# Mutating a nanobody against a G39P N-terminal domain-containing protein

The target is a replicative helicase inhibitor G39P N-terminal domain-containing protein from Gammaproteobacteria.

Target sequence: MKTPDYYRQKAADSIPTEDHVTAINQMFTEFQLAYHNQFHKAFSDDQKIIMAKQLWAKTLSDLSPDRIISATRRAIKESEYLPTLHTIRKFSEPVLEEMGLPDAYNAYLEACRAATPKIEQRWTHPAIYLAGSASDWFFLANSIETRAFPVFKRNYAILCERVMRGESLELPIHKAIPETINHSLSNEERKDRLHALRQELDI

Starting nanobody, numbered sequentially rather than by an antibody scheme: QWQLVESGGGLVQAGGSLRLSCTASGFSFSPETMGWYRQTAGNEREWVAFIHDFGFPFYADSVKGRFTISRDNAKNTVYLQMNSLKPEDTAVYYCAALDDYFNVDSWGQGTPVTVSS

In silico complex, binder last:
């Protein structure tokens, strides 16, 4: 899980976009509608609303606008009290299982138990395969858990963090038999394949 | 309630500089927002500058460009660097700890600042 220091550093480095500002305005509208008297007691001064919107926009600028809105609605659903900035940060953390990411130990067991060839298996999430590949499949198969799990856990945590930032992970393309295509990959396709390979190899 | 201890006030000539500091204690965690108000005789306290624990600052229009607020969360201390001071900046400066709605939870005792012409 990301720490408070992590969010502090990310917020300091980010600049809110117009879409972020729109998401923050929507958040405050939903707070006003959901909490009525609590909202008006907290923000009885228009200047406080403006300052709060500026603070929250800056602090949440490392999240996608969609993540901001989903965190808002989750907080409203689960909290009787007007959320604080820290409450929204808490609900902005992805629940790994809801993103299809099992906890690290269950992901490790899935990776170890998957049949060969590993790439052809049905994976709960591509991150599990990619973490196993980055950990070296032979090493995982031939090492005891106390040696293998820490290596897998580190690689898996890196991939989970990327998914939590909104990155889409895909399994590498398996070229067993090329179809009769006679032209090279485009520059964008080449970049995408190179990126996926580097992530699989933890580079 | 936070206990807030200010320091750094005093007498300074116009155009001069002072650095105020305020240390918060009473809990093992940092206040989320800290900052400064000031009060002149016969007037209500007015806000000067705030800074969130994420490092995001706010300034009143009257001090923008002249004052800089900063924060050391490891020491639970906030600093106000006051440059290009004017006689109008003469006031008692109060440290404050604030919640996310900018309501004051705790006040310091105040430190006087006098800017002579």
């Amino acid at each position: 899980m990301k720490t408070p220091d992590y969010y502090r550093q990310k917020a300091a480095d980010s600049i809110p976009t117009e879409d972020h500002v729109t998401a923050i305005n929507q958040m405050f509208t939903e707070f006003q509608l959901a909490y009525h008297n609590q909202f008006h007691k907290a923000f009885s001064d228009d200047q406080k609303i403006i300052m709060a919107k500026q603070l929250w926009a800056k602090t949440l600028s490392d999240l996608s606008p969609d993540r901001i809105i989903s965190a808002t609605r989750r907080a409203i659903k689960e909290s009787e009290y007007l959320p604080t900035l820290h409450t929204i940060r808490k609900f902005s953390e992805p629940v790994l299982e809801e993103m299809g990411l099992p906890d690290a130990y269950n992901a490790y067991l899935e990776a170890c138990r998957a049949a060969t060839p590993k790439i052809e298996q049905r994976w709960t999430h591509p991150a599990i395969y990619l973490a196993g590949s980055a950990s070296d499949w032979f090493f995982l198969a031939n090492s005891i858990e106390t040696r293998a799990f820490p290596v897998f856990k580190r690689n898996y945590a890196i991939l989970c963090e990327r998914v939590m930032r909104g990155e889409s992970l895909e399994l590498p393309i398996h070229k067993a038999i090329p179809e009769t295509i006679n032209h090279s990959l485009s520059n964008e396709e080449r970049k995408d394949r190179l990126h996926a390979l580097r992530q699989e190899l933890d580079i | 309630q936070w206990q807030l201890v200010e320091s750094g006030g005093g007498l300074v000539q116009a155009g001069g500089s002072l650095r105020l500091s305020c240390t918060a204690s009473g809990f093992s965690f940092s206040p989320e927002t800290m900052g400064w108000y000031r009060q002149t005789a016969g007037n209500e306290r007015e806000w000067v500058a705030f800074i969130h624990d994420f490092g995001f600052p706010f300034y009143a229009d009257s001090v923008k460009g002249r004052f800089t607020i900063s924060r050391d969360n490891a020491k639970n201390t906030v600093y106000l660097q006051m440059n290009s001071l004017k006689p109008e900046d003469t006031a008692v400066y109060y440290c404050a700890a604030l919640d996310d709605y900018f309501n004051v939870d705790s006040w310091g005792q105040g430190t006087p600042v006098t800017v002579s012409s």

Every structure and binding effect described here is computed, not measured.

## Tyr101→Met

Tyr101, in the nanobody's CDR3 loop, rests against target Ala42, Phe43 and Leu82 and hydrogen-bonds to the backbone of Leu82 and Pro83. Between the methionine mutant and its parent, the starting design, the better predicted binder is the parent.

The mutant cannot be placed reliably on the target. Methionine is hydrophobic, but it lacks the ring and hydroxyl that probably let tyrosine combine packing with hydrogen bonding.

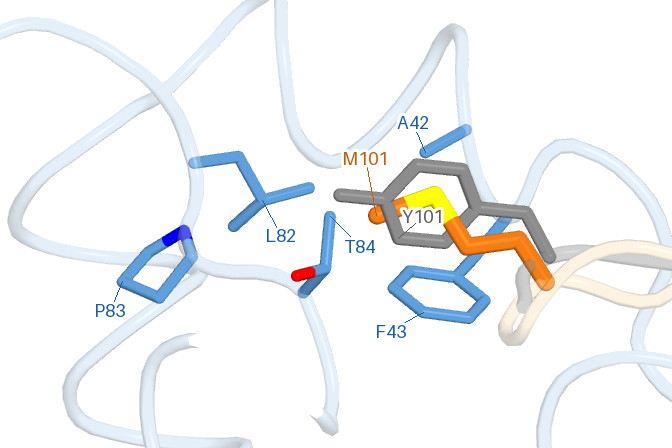
Tyr101→Met, with the old side chain in gray, the new one in orange, and target Ala42, Phe43, Leu82, Pro83 and Thr84 in blue. Each close-up shows one of several predicted models, with close polar atoms joined by dashes; a bond that most other predictions lack is treated as absent in the text.

## Phe56→Tyr and Asn103→Pro

Phe56 in CDR2 lies against target Lys58, while Asn103 in CDR3 hydrogen-bonds to target Lys48. For this double mutant, predicted affinity falls relative to the parent.

No dependable binding mode emerges. Proline removes the amide and restricts the backbone, and tyrosine adds a polar group, but their effects cannot be separated here.

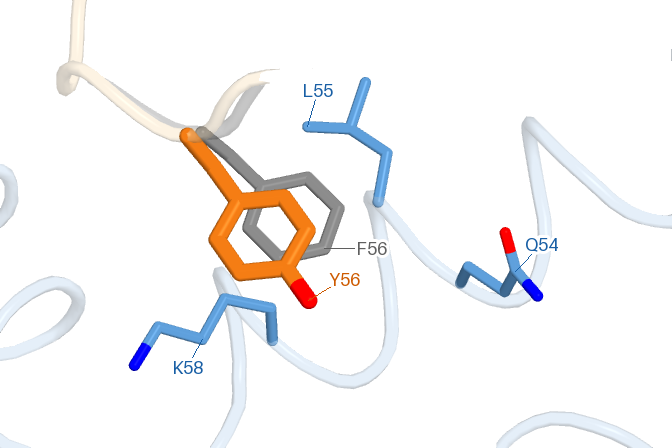
Phe56→Tyr, laid onto the parent's pose, beside target Gln54, Leu55 and Lys58.

## Phe56→Arg

The nanobody's Phe56, whose ring meets target Lys58, now changes alone. The prediction marks the arginine mutant as probably a worse binder.

Its placement is uncertain. A plausible reason for the loss is that arginine gives up a flat hydrophobic surface and brings positive charge near a lysine.

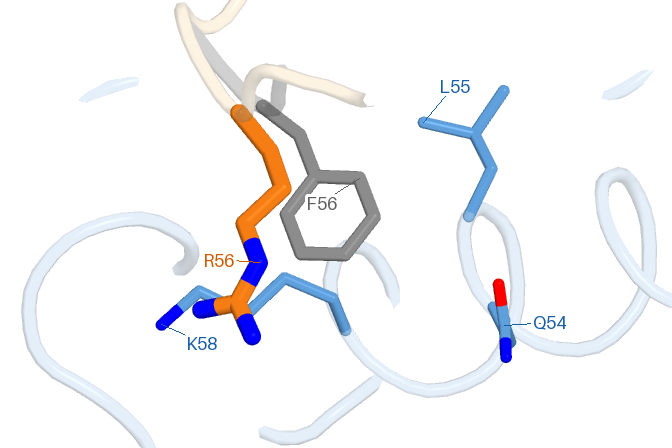
Phe56→Arg, superimposed on the parent's pose, with target Gln54, Leu55 and Lys58.

## Asn103→Leu

Leucine replaces the CDR3 asparagine that hydrogen-bonds to target Lys48. Engineered into the parent, this mutation is predicted to loosen binding.

The modelled complex is too uncertain to read contacts from. Leucine is roughly the shape of asparagine, but its side chain cannot hydrogen-bond, so the amide probably matters.

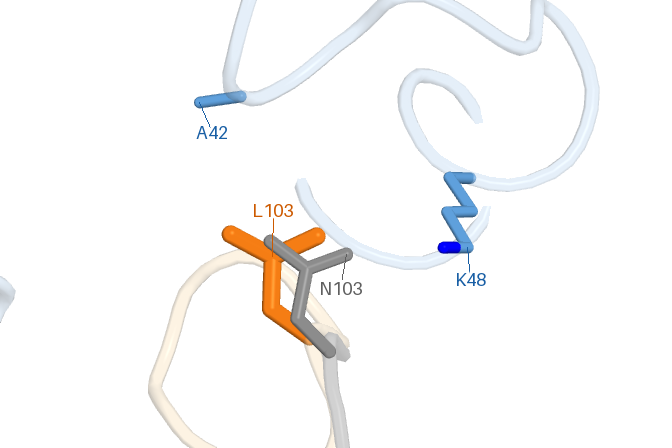
Asn103→Leu near target Ala42 and Lys48.

## Phe54→Ser and Phe102→Ile

Phe54 in CDR2 touches target Arg8, Thr59, Leu85 and His86. Phe102 in CDR3 covers Met51, Ala52 and Leu55 on a target helix. Placed together in the parent, the mutations appear favorable to predicted binding.

Ile102 meets the same helix residues, so this hydrophobic patch does not seem to need an aromatic partner. Ser54 makes no lasting contact, and the nanobody's Asp53 loses its backbone hydrogen bond to target Arg8. Shedding bulk may let the loops settle better, though neither mutation can be credited alone. This mutant becomes the parent.

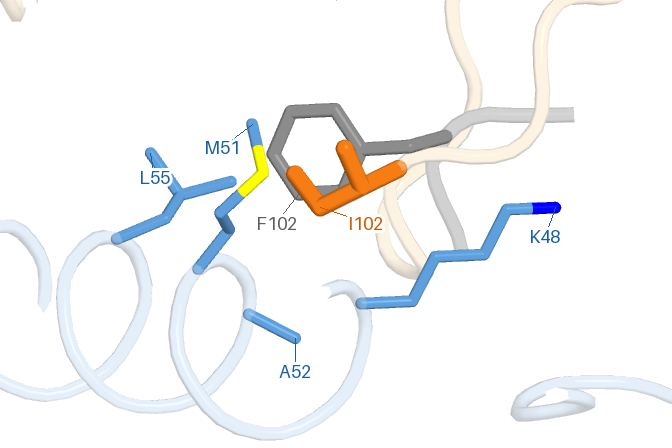
Phe102→Ile with target Lys48, Met51, Ala52 and Leu55.

## Asn103→Thr

In the new parent, Asn103 hydrogen-bonds to the backbone of target Ala42 as well as to Lys48. Introducing threonine produces a loss in computed binding.

Thr103 keeps the bond to Lys48 but not the one to Ala42, while the nanobody's Tyr101 gains packing against target Pro83. The shorter, branched side chain probably cannot span both of asparagine's partners.

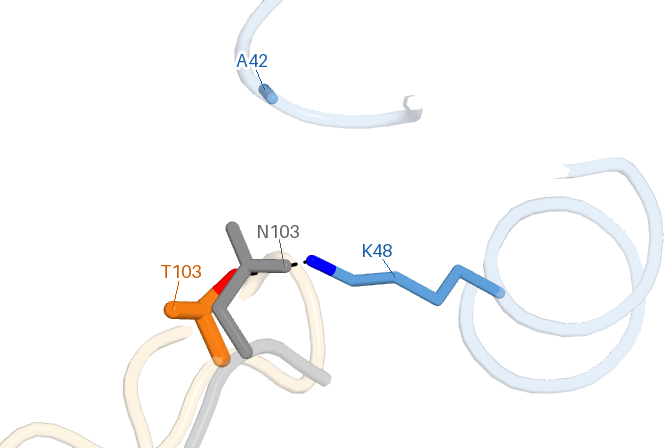
Asn103→Thr beside target Ala42 and Lys48.

## Asn103→Leu alongside Ser54 and Ile102

Leucine returns, this time in a parent whose Asn103 links target Ala42 and Lys48. Of the two designs, the parent is by far the better predicted binder.

The mutant has no trustworthy position on the target. A nonpolar side chain can replace neither hydrogen bond, which may explain why leucine costs more than threonine.

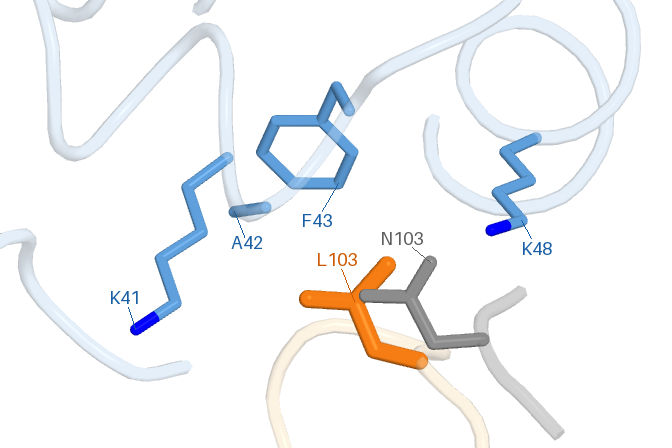
Asn103→Leu with target Lys41, Ala42, Phe43 and Lys48.

## Phe58→Tyr and Tyr101→Phe

One hydroxyl is added at CDR2's Phe58, which touches target Gln54. Another is removed from CDR3's Tyr101, which bonds to the target backbone at Leu82 and Pro83. Relative to the parent, expected affinity drops.

The model gives no clear arrangement for this complex. Losing the hydroxyl at 101 is a reasonable suspect, but the change at 58 may also contribute.

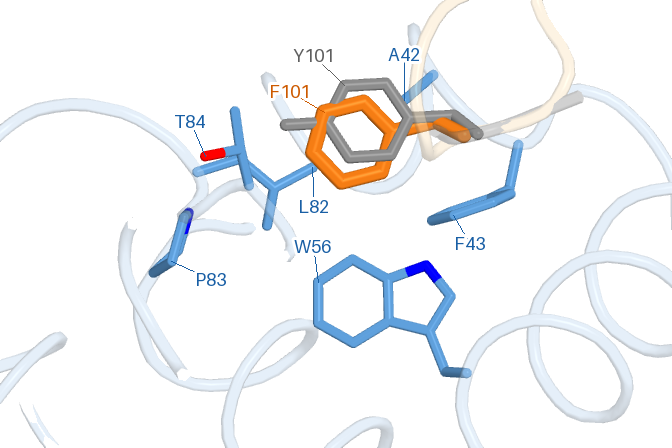
Tyr101→Phe among target Ala42, Phe43, Trp56, Leu82, Pro83 and Thr84.

## Pro57→Glu

Pro57 sits in CDR2 and has no consistent contact with the target. The glutamate mutant is, by prediction, probably a better binder.

Glu57 makes no steady contact either, although the nanobody's Tyr101 now also meets target Trp56. The contacts at 57 do not explain the gain; releasing proline's backbone constraint may help neighboring residues fit. Glu57 is carried forward.

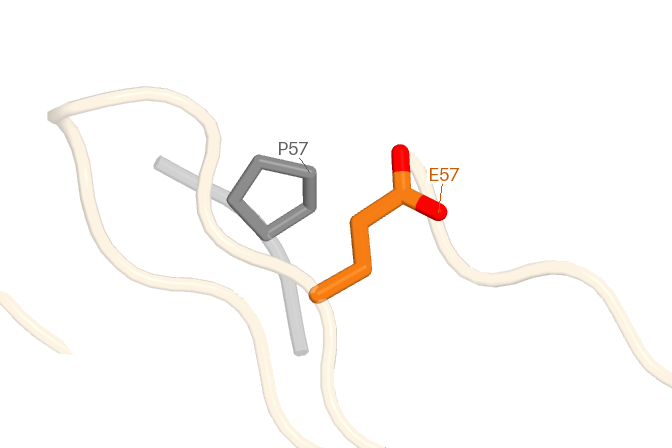
Pro57→Glu, with no target residue close enough to be drawn.

## Ser54→Arg and Phe58→Tyr

In CDR2, Ser54 only grazes target Thr59, and Phe58 lies against target Met51 and Gln54. Built into the parent, this pair of mutations weakens modelled binding.

Arg54 hydrogen-bonds to the backbone of target Thr59 but comes close to target Arg89. Tyr58 bonds to the backbone of target Gln54 and touches Gln54, Leu55 and Lys58, leaving Met51. Charge repulsion or the lost methionine contact could outweigh the additions. New hydrogen bonds alone do not guarantee an improvement.

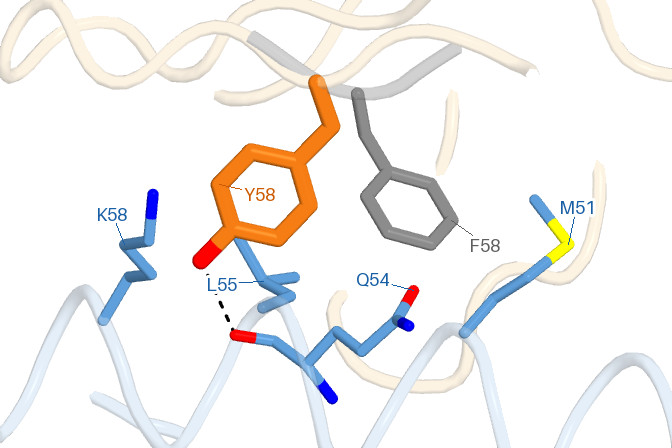
Phe58→Tyr with target Met51, Gln54, Leu55 and Lys58.

## Asn103→Asp

The nanobody's Asn103, bonded to target Lys48 and the Ala42 backbone, trades its amide for a carboxylate. In the prediction, this change seems strongly unfavorable to binding.

Asp103 forms a salt bridge with Lys48 but loses the bond to Ala42. Aspartate's side chain cannot donate a hydrogen bond to a backbone carbonyl, as asparagine's can. Together with the threonine and leucine mutants, this suggests that the position needs to engage both partners.

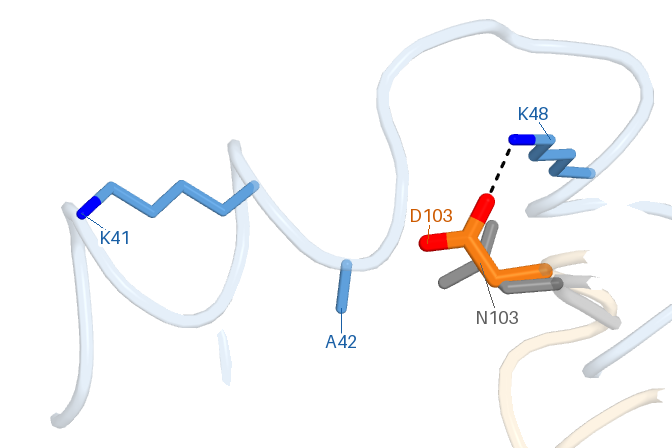
Asn103→Asp near target Lys41, Ala42 and Lys48.

## Asp100→Phe

Asp100 in CDR3 nestles against target Trp56 and Leu85. It hydrogen-bonds to the Leu85 backbone, and its own backbone bonds to Trp56. Introduced into the parent, phenylalanine produces a large loss in predicted binding.

No convincing docked structure results. The ring probably crowds a site suited to a small polar group, and it offers the target backbone no hydrogen-bond partner.

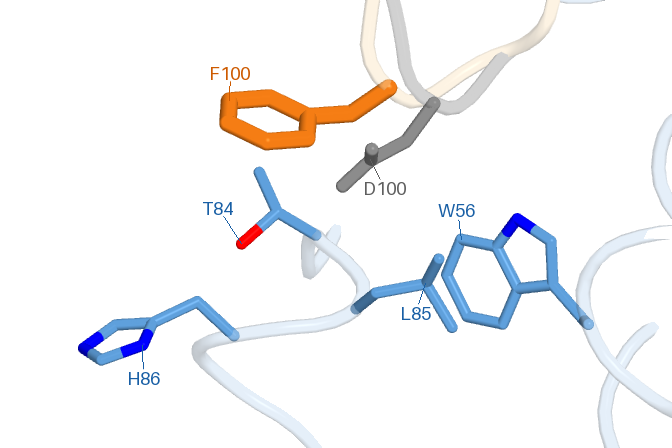
Asp100→Phe with target Trp56, Thr84, Leu85 and His86.

## Tyr101→Thr

The parent's Tyr101 contacts target Ala42, Phe43, Trp56 and Leu82 and still bonds to the backbone of Leu82 and Pro83. Between parent and threonine mutant, the prediction favors the parent by a wide margin.

The mutant's binding geometry is unresolved. Threonine has a hydroxyl but is probably too short to fill the site or reach that backbone. Like methionine, it supplies only part of tyrosine's chemistry.

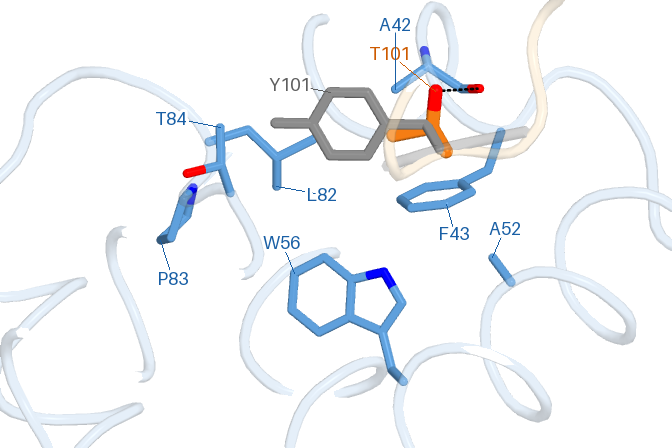
Tyr101→Thr among target Ala42, Phe43, Trp56, Leu82 and Pro83.

## Phe58→Leu

Phe58 in CDR2 leans on target Met51 and Gln54. For the leucine mutant, predicted affinity rises relative to the parent.

Leu58 keeps both partners, so the contacts alone do not account for the gain. A smaller aliphatic side chain may fit this helix surface more comfortably than a ring. Leu58 joins the parent.

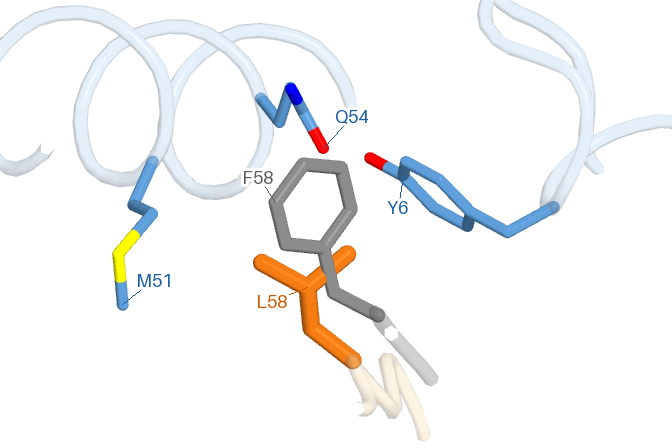
Phe58→Leu beside target Tyr6, Met51 and Gln54.

## His52→Thr

His52 in CDR2 sits against target Leu55 and Thr59. The calculation marks the threonine mutant as probably a much worse binder.

Its contacts cannot be assigned with confidence. Threonine likely lacks the reach and flat surface with which histidine meets the helix.

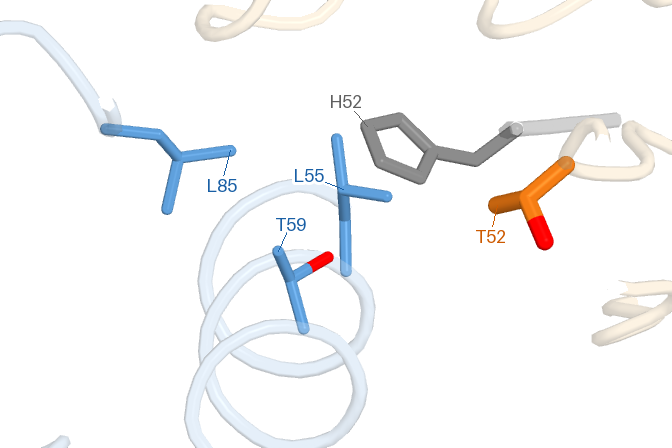
His52→Thr with target Leu55, Thr59 and Leu85.

## Gly55→Asp and Phe56→Trp

In CDR2, Gly55 has no regular target contact, while Phe56 spans target Gln54, Leu55 and Lys58. Engineered into the parent, these mutations are expected to loosen binding greatly.

Trp56 keeps the same partners and Asp55 finds none. Elsewhere, the nanobody's Leu58 loses its packing against target Met51, as does its Asn103 against target Lys48. A larger ring or the loss of glycine's flexibility may shift the nanobody, but the pair does not reveal which.

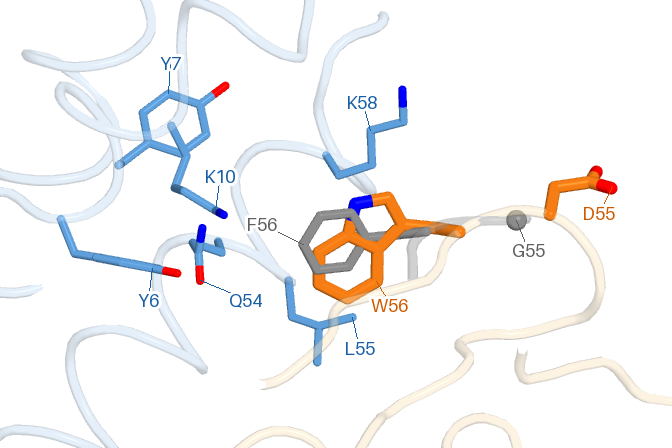
Gly55→Asp and Phe56→Trp with target Tyr6, Tyr7, Lys10, Gln54, Leu55 and Lys58.

## Thr33→Ile

Thr33 in CDR1 just brushes target Leu55. Introduced into the parent, isoleucine produces essentially no net change in predicted binding.

Ile33 makes similarly light contact, probably too peripheral for extra hydrophobicity to matter. The parent keeps Thr33.

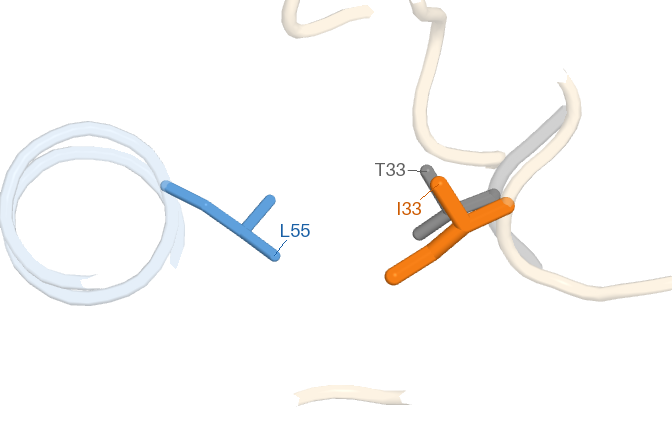
Thr33→Ile near target Leu55.

## The final design

The best design carries Phe54→Ser, Pro57→Glu, Phe58→Leu and Phe102→Ile. It is predicted to bind far better than the starting nanobody, and its interface is modelled with confidence.

Final sequence: QWQLVESGGGLVQAGGSLRLSCTASGFSFSPETMGWYRQTAGNEREWVAFIHDSGFELYADSVKGRFTISRDNAKNTVYLQMNSLKPEDTAVYYCAALDDYINVDSWGQGTPVTVSS

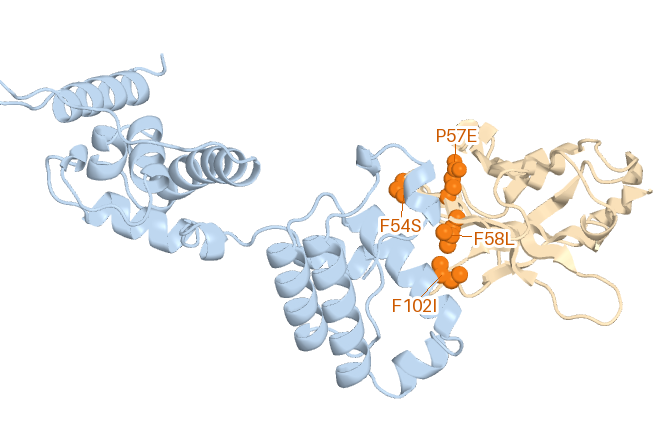
The final complex, with the target in pale blue, the nanobody in pale orange and the side chains that differ from the start as orange spheres.

## What this target wants from a binder

The predictions favor a CDR3 that hydrogen-bonds precisely to the target's backbone. A small polar Asp100 meets target Leu85, Tyr101 combines aromatic packing with bonds to target Leu82 and Pro83, and the Asn103 amide links target Ala42 and Lys48. Every replacement tried at these positions lowers predicted binding, even one that makes a salt bridge.

Along the target helix from Met51 to Thr59, the predictions favor a largely hydrophobic surface of well-matched size. The nanobody supplies rings at His52 and Phe56 and aliphatic side chains at Leu58 and Ile102, while its Trp47 and Phe50 also cover target Met51. Ile102 is supported only in combination with the small Ser54. Glutamate is preferred to proline at nanobody position 57, so residues without direct contacts deserve attention too.

In the binder, the predictions argue against a bulky ring at 100, shortening the side chain to threonine at 52 or 101, arginine at 56, and losing the amide at 103. Arg54, Asp55, Tyr56, Trp56 and Tyr58 warrant caution, though each appears only in a double mutant. Overall, the modelled interface rewards keeping the hydrogen bonds to the target backbone and refining the fit around them more than it rewards adding contacts.